The target is a tRNA-specific adenosine deaminase from Bacillota: MVEKYMKMALLEAKKAYCEDEIPVGCVIVHKNEIIACGYNEKESKNSAIRHAEIVAIEAACGKLGSWRLDDCDLYVTLEPCMMCLGAIIEARIKNVYFGTKNNSEQMYDKIRVKSFVNLIFVNSGSCSKILSDFFVNKRKK

The starting design is an 82-residue minibinder: MSAVDELKEIIDEEEDLDDYFKEFLKEMVEDLAELMEEFREDDPDAREWIIDSLDWLLNTYLPEHKKESKKVIKRFEKEYER

Predicted starting complex, target first:
């Protein structure tokens, strides 16, 4: 199940890639059913905060009619930044699966984030590759 | 020929896409088909998401083939109903 949901998050990331956005995708699962998806919309919406996780969290809250997502798991292709992790914690999401590490977010270890949320690395070469391909191809354009 | 193969042929026919992007889109179609097989029995929201994703992809990047693509997407959905 984890691999399948990460693959769906990767497909959301590919949608971001198609729109020339940094290719990050996210799905939110409630009781083994997908209730929301999102991909990075920062450039297309002129919004500094519309990361894949924020888009997906807002959609999940709308779907459930609640601000609480405490029975949900979040799958995202790139390790969340501090902003998105804050949103995840505020939504009460227990488990976050991520497909590639975000080197600029290593400060998690210094802030004891793990007392609030389970961050689970699901090492995915495909999640890493789409990001690498995006930045290589931007340099050629 | 399968609906997947027809979708990939529609992508290959696009004159304004380079070979790298054509392969990227064809990989998306294959990934969506694989997920459709994995969800075929038990998750109607996931199946709907897969169909919407195919429609989004083809209508956004292949608008000149929209009518043909919609027919093929309907066949794709029927191929995975059992």
């Amino acid at each position: 199940m984890v691999e399948k949901y990460m693959k769906m998050a990767l497909l959301e990331a590919k949608k971001a890639y198609c729109e020339d956005e940094i290719p990050v995708g996210c799905v939110i699962v409630h009781k083994n059913e997908i209730i929301a998806c999102g991909y990075n919309e920062k450039e297309s919406k002129n919004s500094a905060i519309r990361h894949a996780e924020i888009v997906a969290i807002e959609a999940a809250c709308g779907k459930l009619g609640s601000w609480r997502l405490d029975d949900c798991d979040l799958y995202v292709t790139l390790e969340p930044c501090m902003m998105c992790l804050g949103a995840i914690i505020e939504a009460r999401i227990k488990n976050v699966y991520f497909g590639t590490k975000n080197n600029s977010e290593q400060m998690y270890d210094k802030i004891r984030v793990k007392s609030f949320v389970n961050l689970i690395f699901v090492n995915s070469g495909s999640c890493s590759k789409i990001l690498s391909d995006f930045f290589v191809n931007k340099r050629k354009k | 020929m399968s609906a997947v193969d027809e979708l990939k042929e529609i992508i290959d026919e696009e004159e304004d896409l380079d070979d790298y992007f054509k392969e990227f889109l064809k990989e998306m179609v294959e990934d969506l088909a694989e997920l459709m097989e994995e969800f075929r029995e038990d998750d109607p929201d996931a199946r709907e998401w897969i169909i919407d994703s195919l429609d989004w992809l083809l209508n956004t990047y292949l608008p000149e083939h929209k009518k043909e693509s919609k027919k093929v997407i309907k066949r794709f959905e029927k191929e995975y109903e059992r």

The site centers on a target helix where nonpolar M8, L11 and C18 lie among the lysines K4, K7, K14 and K15. The binder covers it with helices 2 and 3 and the loop between them, also reaching target E33 on a nearby strand and D133 on another helix. All structures and binding outcomes here come from computation, and none from experiment. Each trial is compared with the incumbent, the best design so far.

Trial 1 combines Y20R, L35F and S53T, and underperforms the start badly in silico. In the starting binder, Y20 hydrogen-bonds to target D133, L35 lies against target K4, K7, M8 and L11, and S53 hydrogen-bonds to target K15. The variant has no reliable placement, so the damage cannot be traced to any one swap.

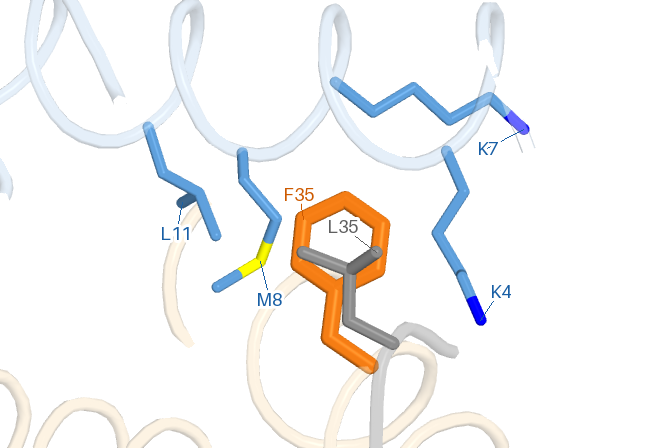
L35F beside target K4, K7, M8 and L11, with the old side chain gray, the new one orange and target residues blue. Each close-up shows one of several predicted models, with close polar atoms joined by dashes; some don't hold up in repeat predictions, and the text doesn't count them.

Trial 2, M28Q with L32R, also underperforms by a wide margin in silico. On binder helix 2, M28 rests on target K14 and L32 on target L11. Putting polar and charged groups into this packing plausibly spoils it, though the modelled complex is too uncertain to show how.

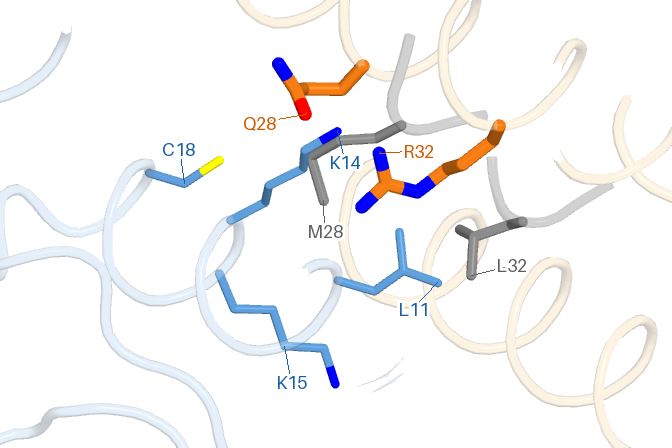
M28Q and L32R with target L11, K14, K15 and C18.

Trial 3 makes the single swap F24L, which outperforms the start in silico and gives a new incumbent. On helix 2, F24 touches target K14, Y17, C18 and I130, while leucine keeps only K14 and Y17. However, binder Y20 now meets target Y17, and binder E27 forms a salt bridge with target K14. The smaller hydrophobic side chain may let its neighbors settle closer.

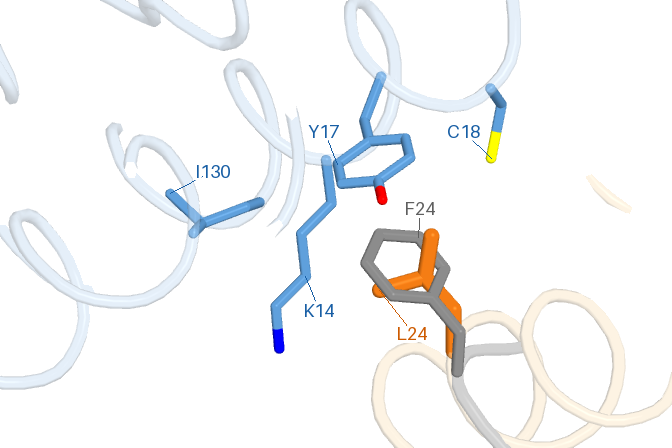
F24L among target K14, Y17, C18 and I130.

Trial 4 pairs W56V with R75K and heavily underperforms the incumbent in silico. Binder W56, on helix 3, covers target K15 and E19, whereas R75, on helix 4, has no lasting contact. Losing the tryptophan's broad surface is the likelier cause in this background, but the swaps are not separated and no dependable complex emerges.

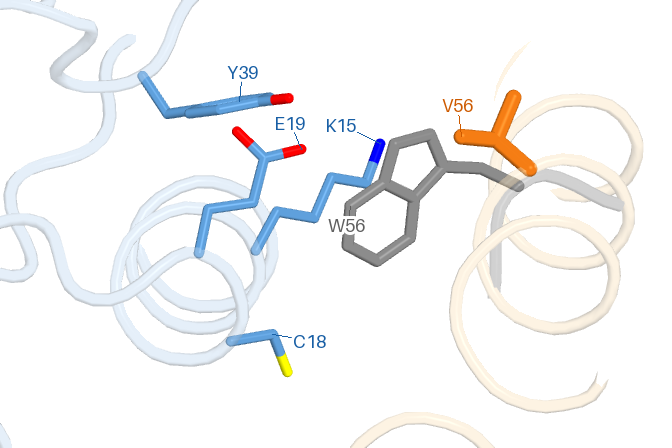
W56V, laid onto the earlier design's pose, near target K15, C18, E19 and Y39.

In trial 5, M28E and D45W underperform severely in silico. Binder M28 now lies among target L11, K14, K15 and C18, and binder D45 pairs with target K63 despite the nearby negative charge of E33. The variant's position is unresolved. A partly buried glutamate, a bulky tryptophan or the missing salt bridge could each be responsible.

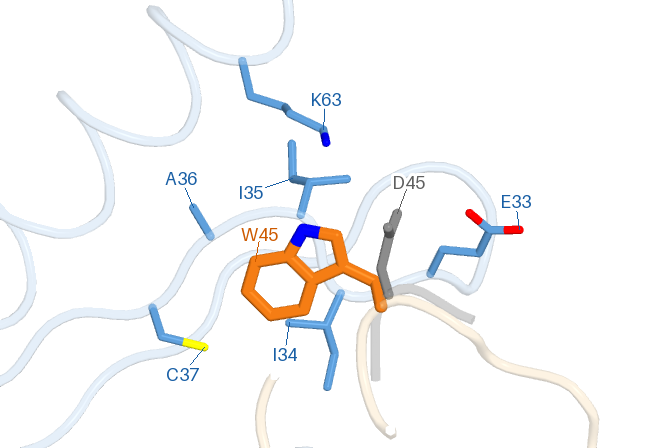
D45W beside target E33, I34, I35, A36, C37 and K63.

Trial 6 tests F39L alone, and it underperforms in silico. From the binder's loop, F39 spreads over target K4, Y5 and M8, while leucine merely grazes K4. Binder L35 and D43 also lose their packing on target K7 and E33, respectively. The aromatic ring seems to supply reach and area that leucine lacks.

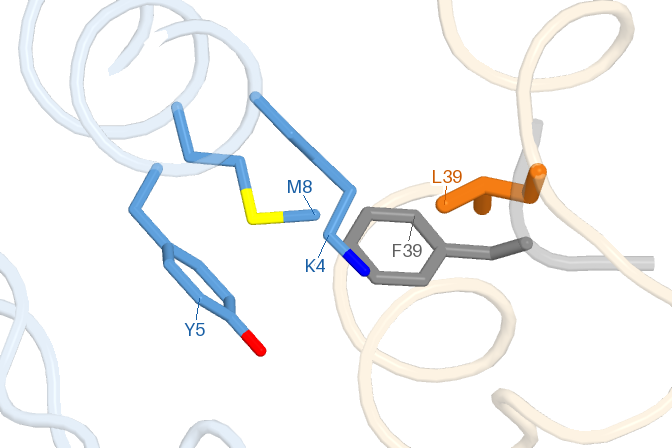
F39L with target K4, Y5 and M8.

Trial 7 introduces L24D and underperforms sharply in silico. Leucine sits against target K14 and Y17, but aspartate only brushes Y17 and makes no salt bridge with the lysine. Binder Y20 also stops packing against target Y17. Together with F24L, this suggests that the position suits a medium-sized nonpolar side chain.

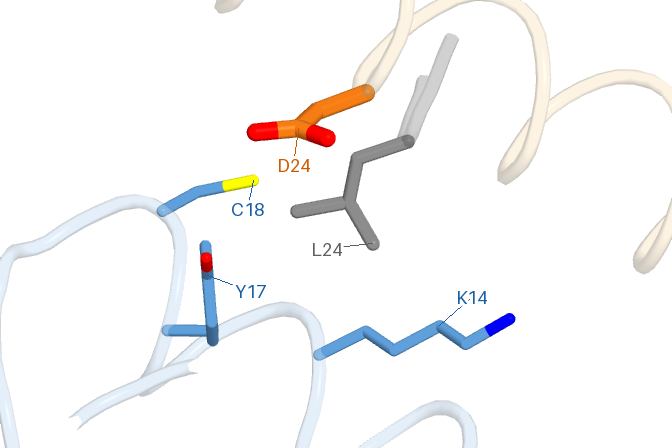
L24D beside target K14, Y17 and C18.

With L24A and D31S, trial 8 greatly underperforms in silico. Both binder positions engage target K14 in the incumbent, L24 by packing and D31 by a salt bridge, and they also touch target Y17 and L11, respectively. Shortening both probably loosens the hold around that lysine, although there is no trustworthy pose to confirm it.

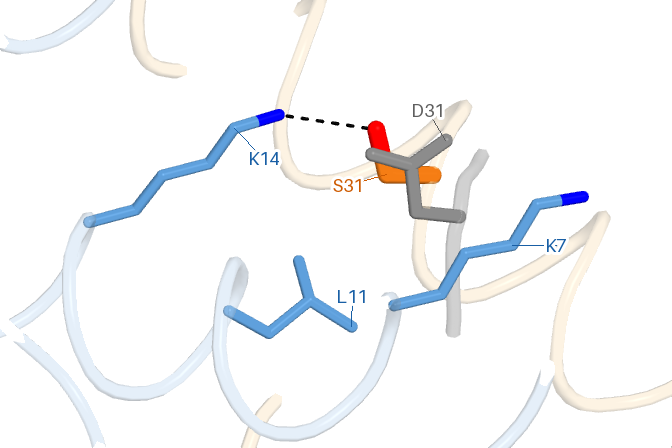
D31S near target K7, L11 and K14.

Trial 9 brings together E34Y, L35A and D45E, and underperforms in silico. Binder Y34 leans on target K7, which the glutamate only skims. But A35 retains just M8 from leucine's contacts with target K4, K7 and M8, and binder E45 loses the aspartate's bridge to target K63. These losses apparently outweigh the tyrosine's added contact.

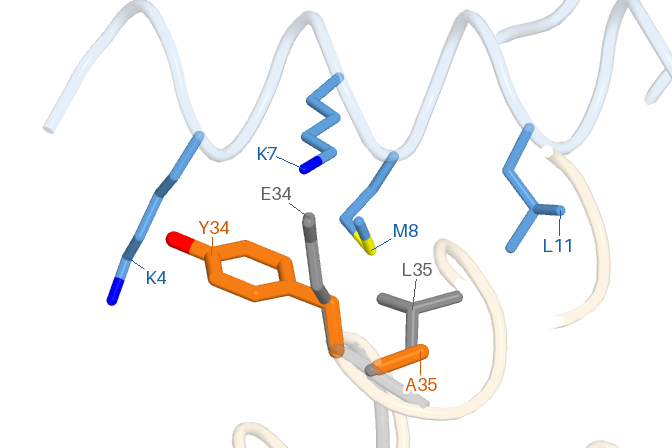
L35A and E34Y, with the old binder laid onto the new pose, beside target K4, K7, M8 and L11.

In trial 10, L35Y underperforms in silico. Tyrosine hydrogen-bonds to the backbone of target K7 and contacts K7 and L11, but gives up leucine's packing on K4 and M8. Binder F39 also slips off target Y5. New polar contacts appear elsewhere, yet they seem a poor exchange for the lost nonpolar fit.

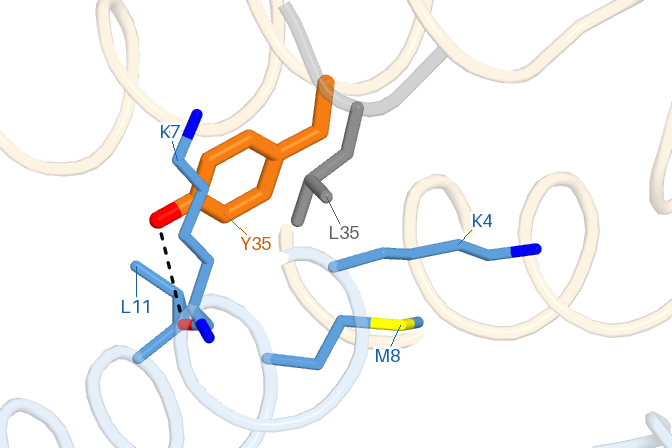
L35Y among target K4, K7, M8 and L11.

Trial 11 combines L25A with D43E and outperforms by a wide margin in silico, so both swaps carry forward. In the binder's loop, D43 hydrogen-bonds to the backbone of target I34 but sits close to negatively charged E33. The longer E43 instead forms a salt bridge with target K4. On helix 2, L25 hardly reaches target C18, and alanine has no steady contact. Trading repulsion for attraction is a reasonable explanation, though neither swap is tested alone.

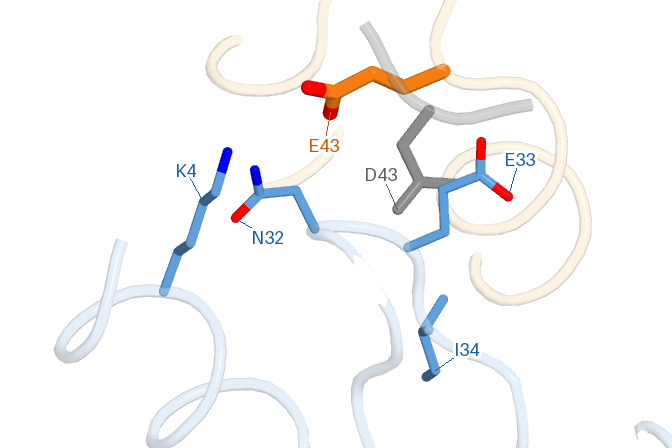
D43E with target K4, N32, E33 and I34.

Trial 12 makes Y20H, L32S and D45T, outperforms in silico and becomes the incumbent. Binder H20 keeps the tyrosine's hydrogen bond to target Y17 and adds another to N137. Binder T45 replaces a charge that repels target E33 with a hydrogen bond to it, and also bonds to the backbone of target I34. Binder S32 gives up most of leucine's contact with target L11. The better polar pairing may cover that loss, but the result belongs to the whole set.

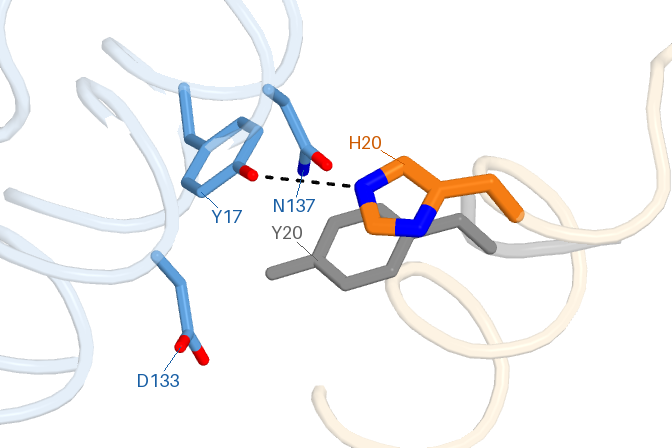
Y20H beside target Y17, D133 and N137.

Trial 13, E38D, performs about level with the incumbent in silico and is not kept. On helix 2, the shorter acid preserves the salt bridge to target K7 while losing contact with K4. The charge here appears to matter more than the length of the side chain.

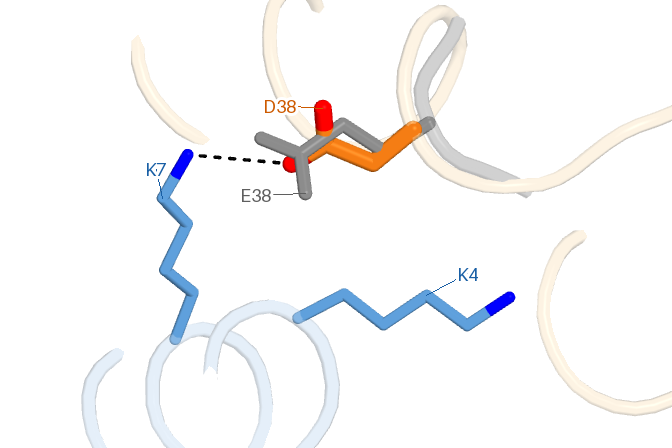
E38D with target K4 and K7.

Trial 14 tests L35F by itself, and it underperforms badly in silico. Phenylalanine touches target K7, M8 and L11 just as leucine does, so its own contacts do not explain the drop. Elsewhere, binder E38 and D42 lose contacts with target K4, and binder W49 leaves target I34. The larger ring may be wedging the surfaces apart.

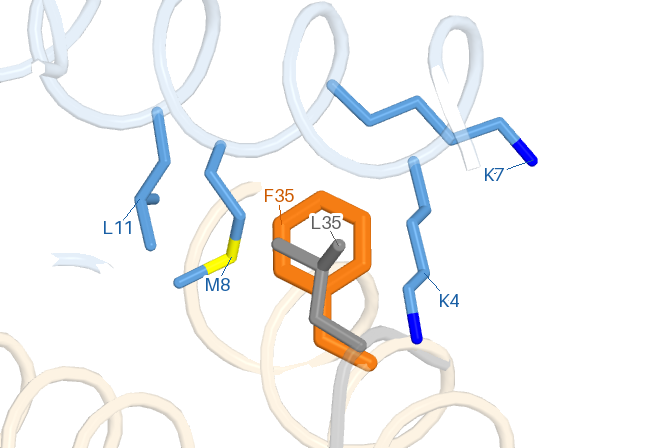
L35F against target K4, K7, M8 and L11.

In trial 15, S53R and Y61L strongly underperform in silico. On helix 3, S53 hydrogen-bonds to target K15. Arginine bridges to target E12 but brings a positive charge next to that lysine. Binder L61 still touches target C18, without the tyrosine's hydrogen bonds to the C18 backbone and E19. Binder H20 also loses its bonds to target Y17 and N137. Both repulsion and lost hydrogen bonding could contribute.

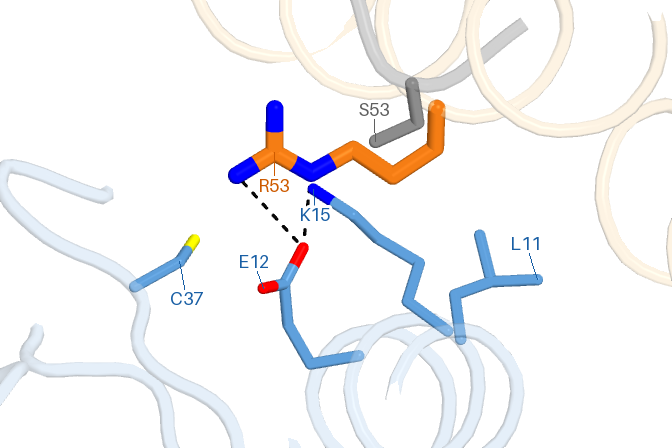
S53R near target L11, E12, K15 and C37.

Trial 16 combines E38N, S53D and Y61F, and underperforms by a large margin in silico. Binder N38 forfeits the salt bridge to target K7. Binder D53 pairs with target K15 but sits near acidic E12, mirroring the arginine's conflict. Binder F61 stays on target C18 but has no hydroxyl for hydrogen bonding. Position 53 may be best left neutral, though both charged variants also alter Y61.

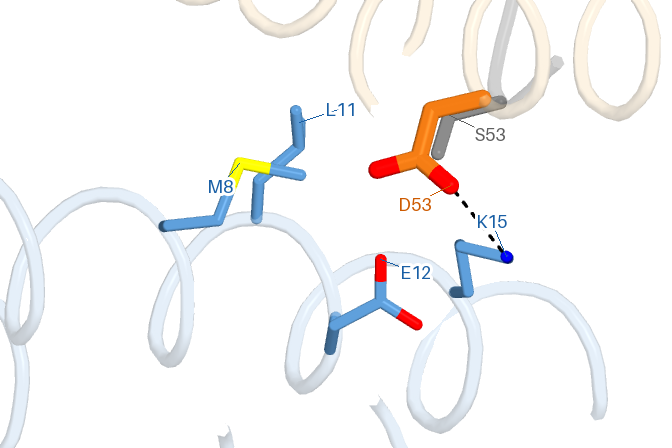
S53D with target M8, L11, E12 and K15.

Trial 17, L35Y with A46G, underperforms in silico. Tyrosine again contacts target K7 and L11 while missing M8, and binder M28 comes away from target K15 and C18. On helix 3, alanine and glycine alike only graze target M8 and I34. The resemblance to trial 10 points toward the tyrosine, although glycine could also destabilize its helix.

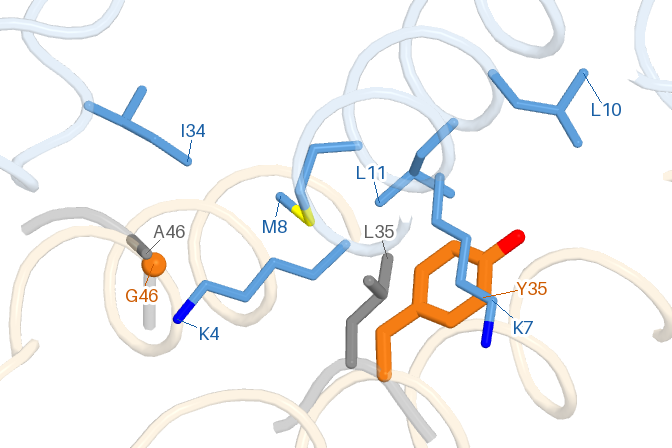
L35Y and A46G near target K7, M8, L11 and I34.

Trial 18 pairs W49A with W56V and outperforms the incumbent in silico, so both swaps are kept. On helix 3, W49 spans target M8, I34, A36 and C37. Alanine retains C37, and its backbone hydrogen-bonds to target K15. Binder V56 stays on target K15 but releases C18 and E19. Meanwhile, binder T45 gains packing on target I34, and binder H20 on target D133. Removing both large rings may let the helix seat differently. W56V also appears in the underperforming trial 4, so its effect may depend on the surrounding sequence.

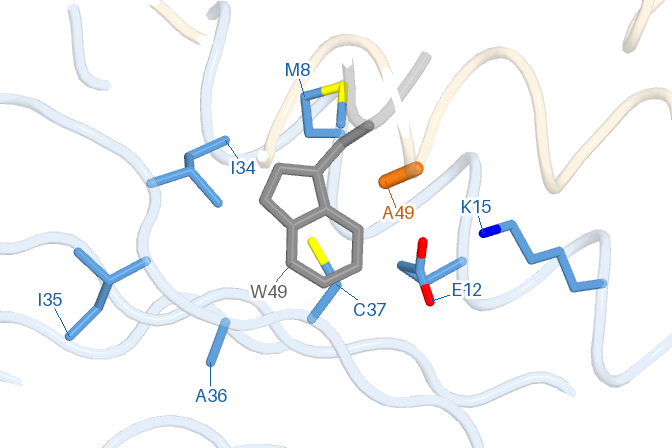
W49A among target M8, K15, I34, A36 and C37.

The best design overall carries Y20H, F24L, L25A, L32S, D43E, D45T, W49A and W56V. It far outperforms the start in silico, and its interface is predicted with confidence.

Its sequence is: MSAVDELKEIIDEEEDLDDHFKELAKEMVEDSAELMEEFREDEPTAREAIIDSLDVLLNTYLPEHKKESKKVIKRFEKEYER

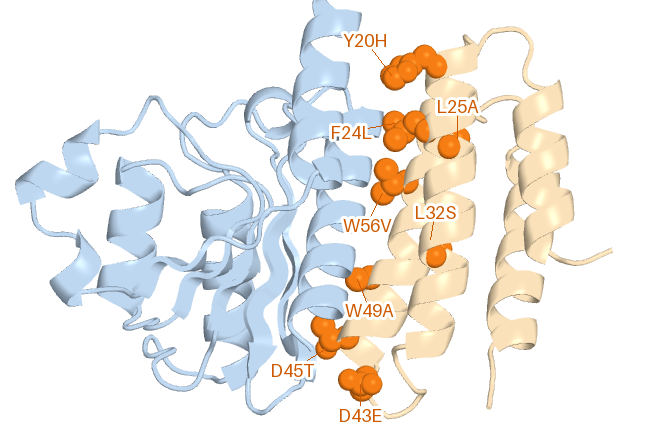
The whole final complex, with the target pale blue, the binder pale orange and side chains that differ from the start as orange spheres.

The predictions favor a binder that lays well-fitted nonpolar side chains along the target helix. Binder position 35, over target K7, M8 and L11, does best as leucine, with phenylalanine and tyrosine each worse on their own. Position 24, against target K14 and Y17, prefers leucine to phenylalanine or aspartate. Position 39 prefers phenylalanine to leucine for covering target K4, Y5 and M8. Binder M28 and Y61, both on target C18, look worth keeping, although that evidence comes from combined swaps.

Around this core, the favored design meets the target's lysines with acids: binder E27 and D31 at K14, E34 and E38 at K7, and D52 at K15. Aspartate serves about as well as glutamate at position 38. Binder H20 supplies hydrogen bonds to target Y17 and N137, and helix 3 presents compact, neutral T45, A49, S53 and V56 to the target's strand and K15. The predictions argue against aromatic bulk at binder position 35, charges in place of the core leucines or methionine, and, more tentatively, acids beside target E33 or either charge between target E12 and K15.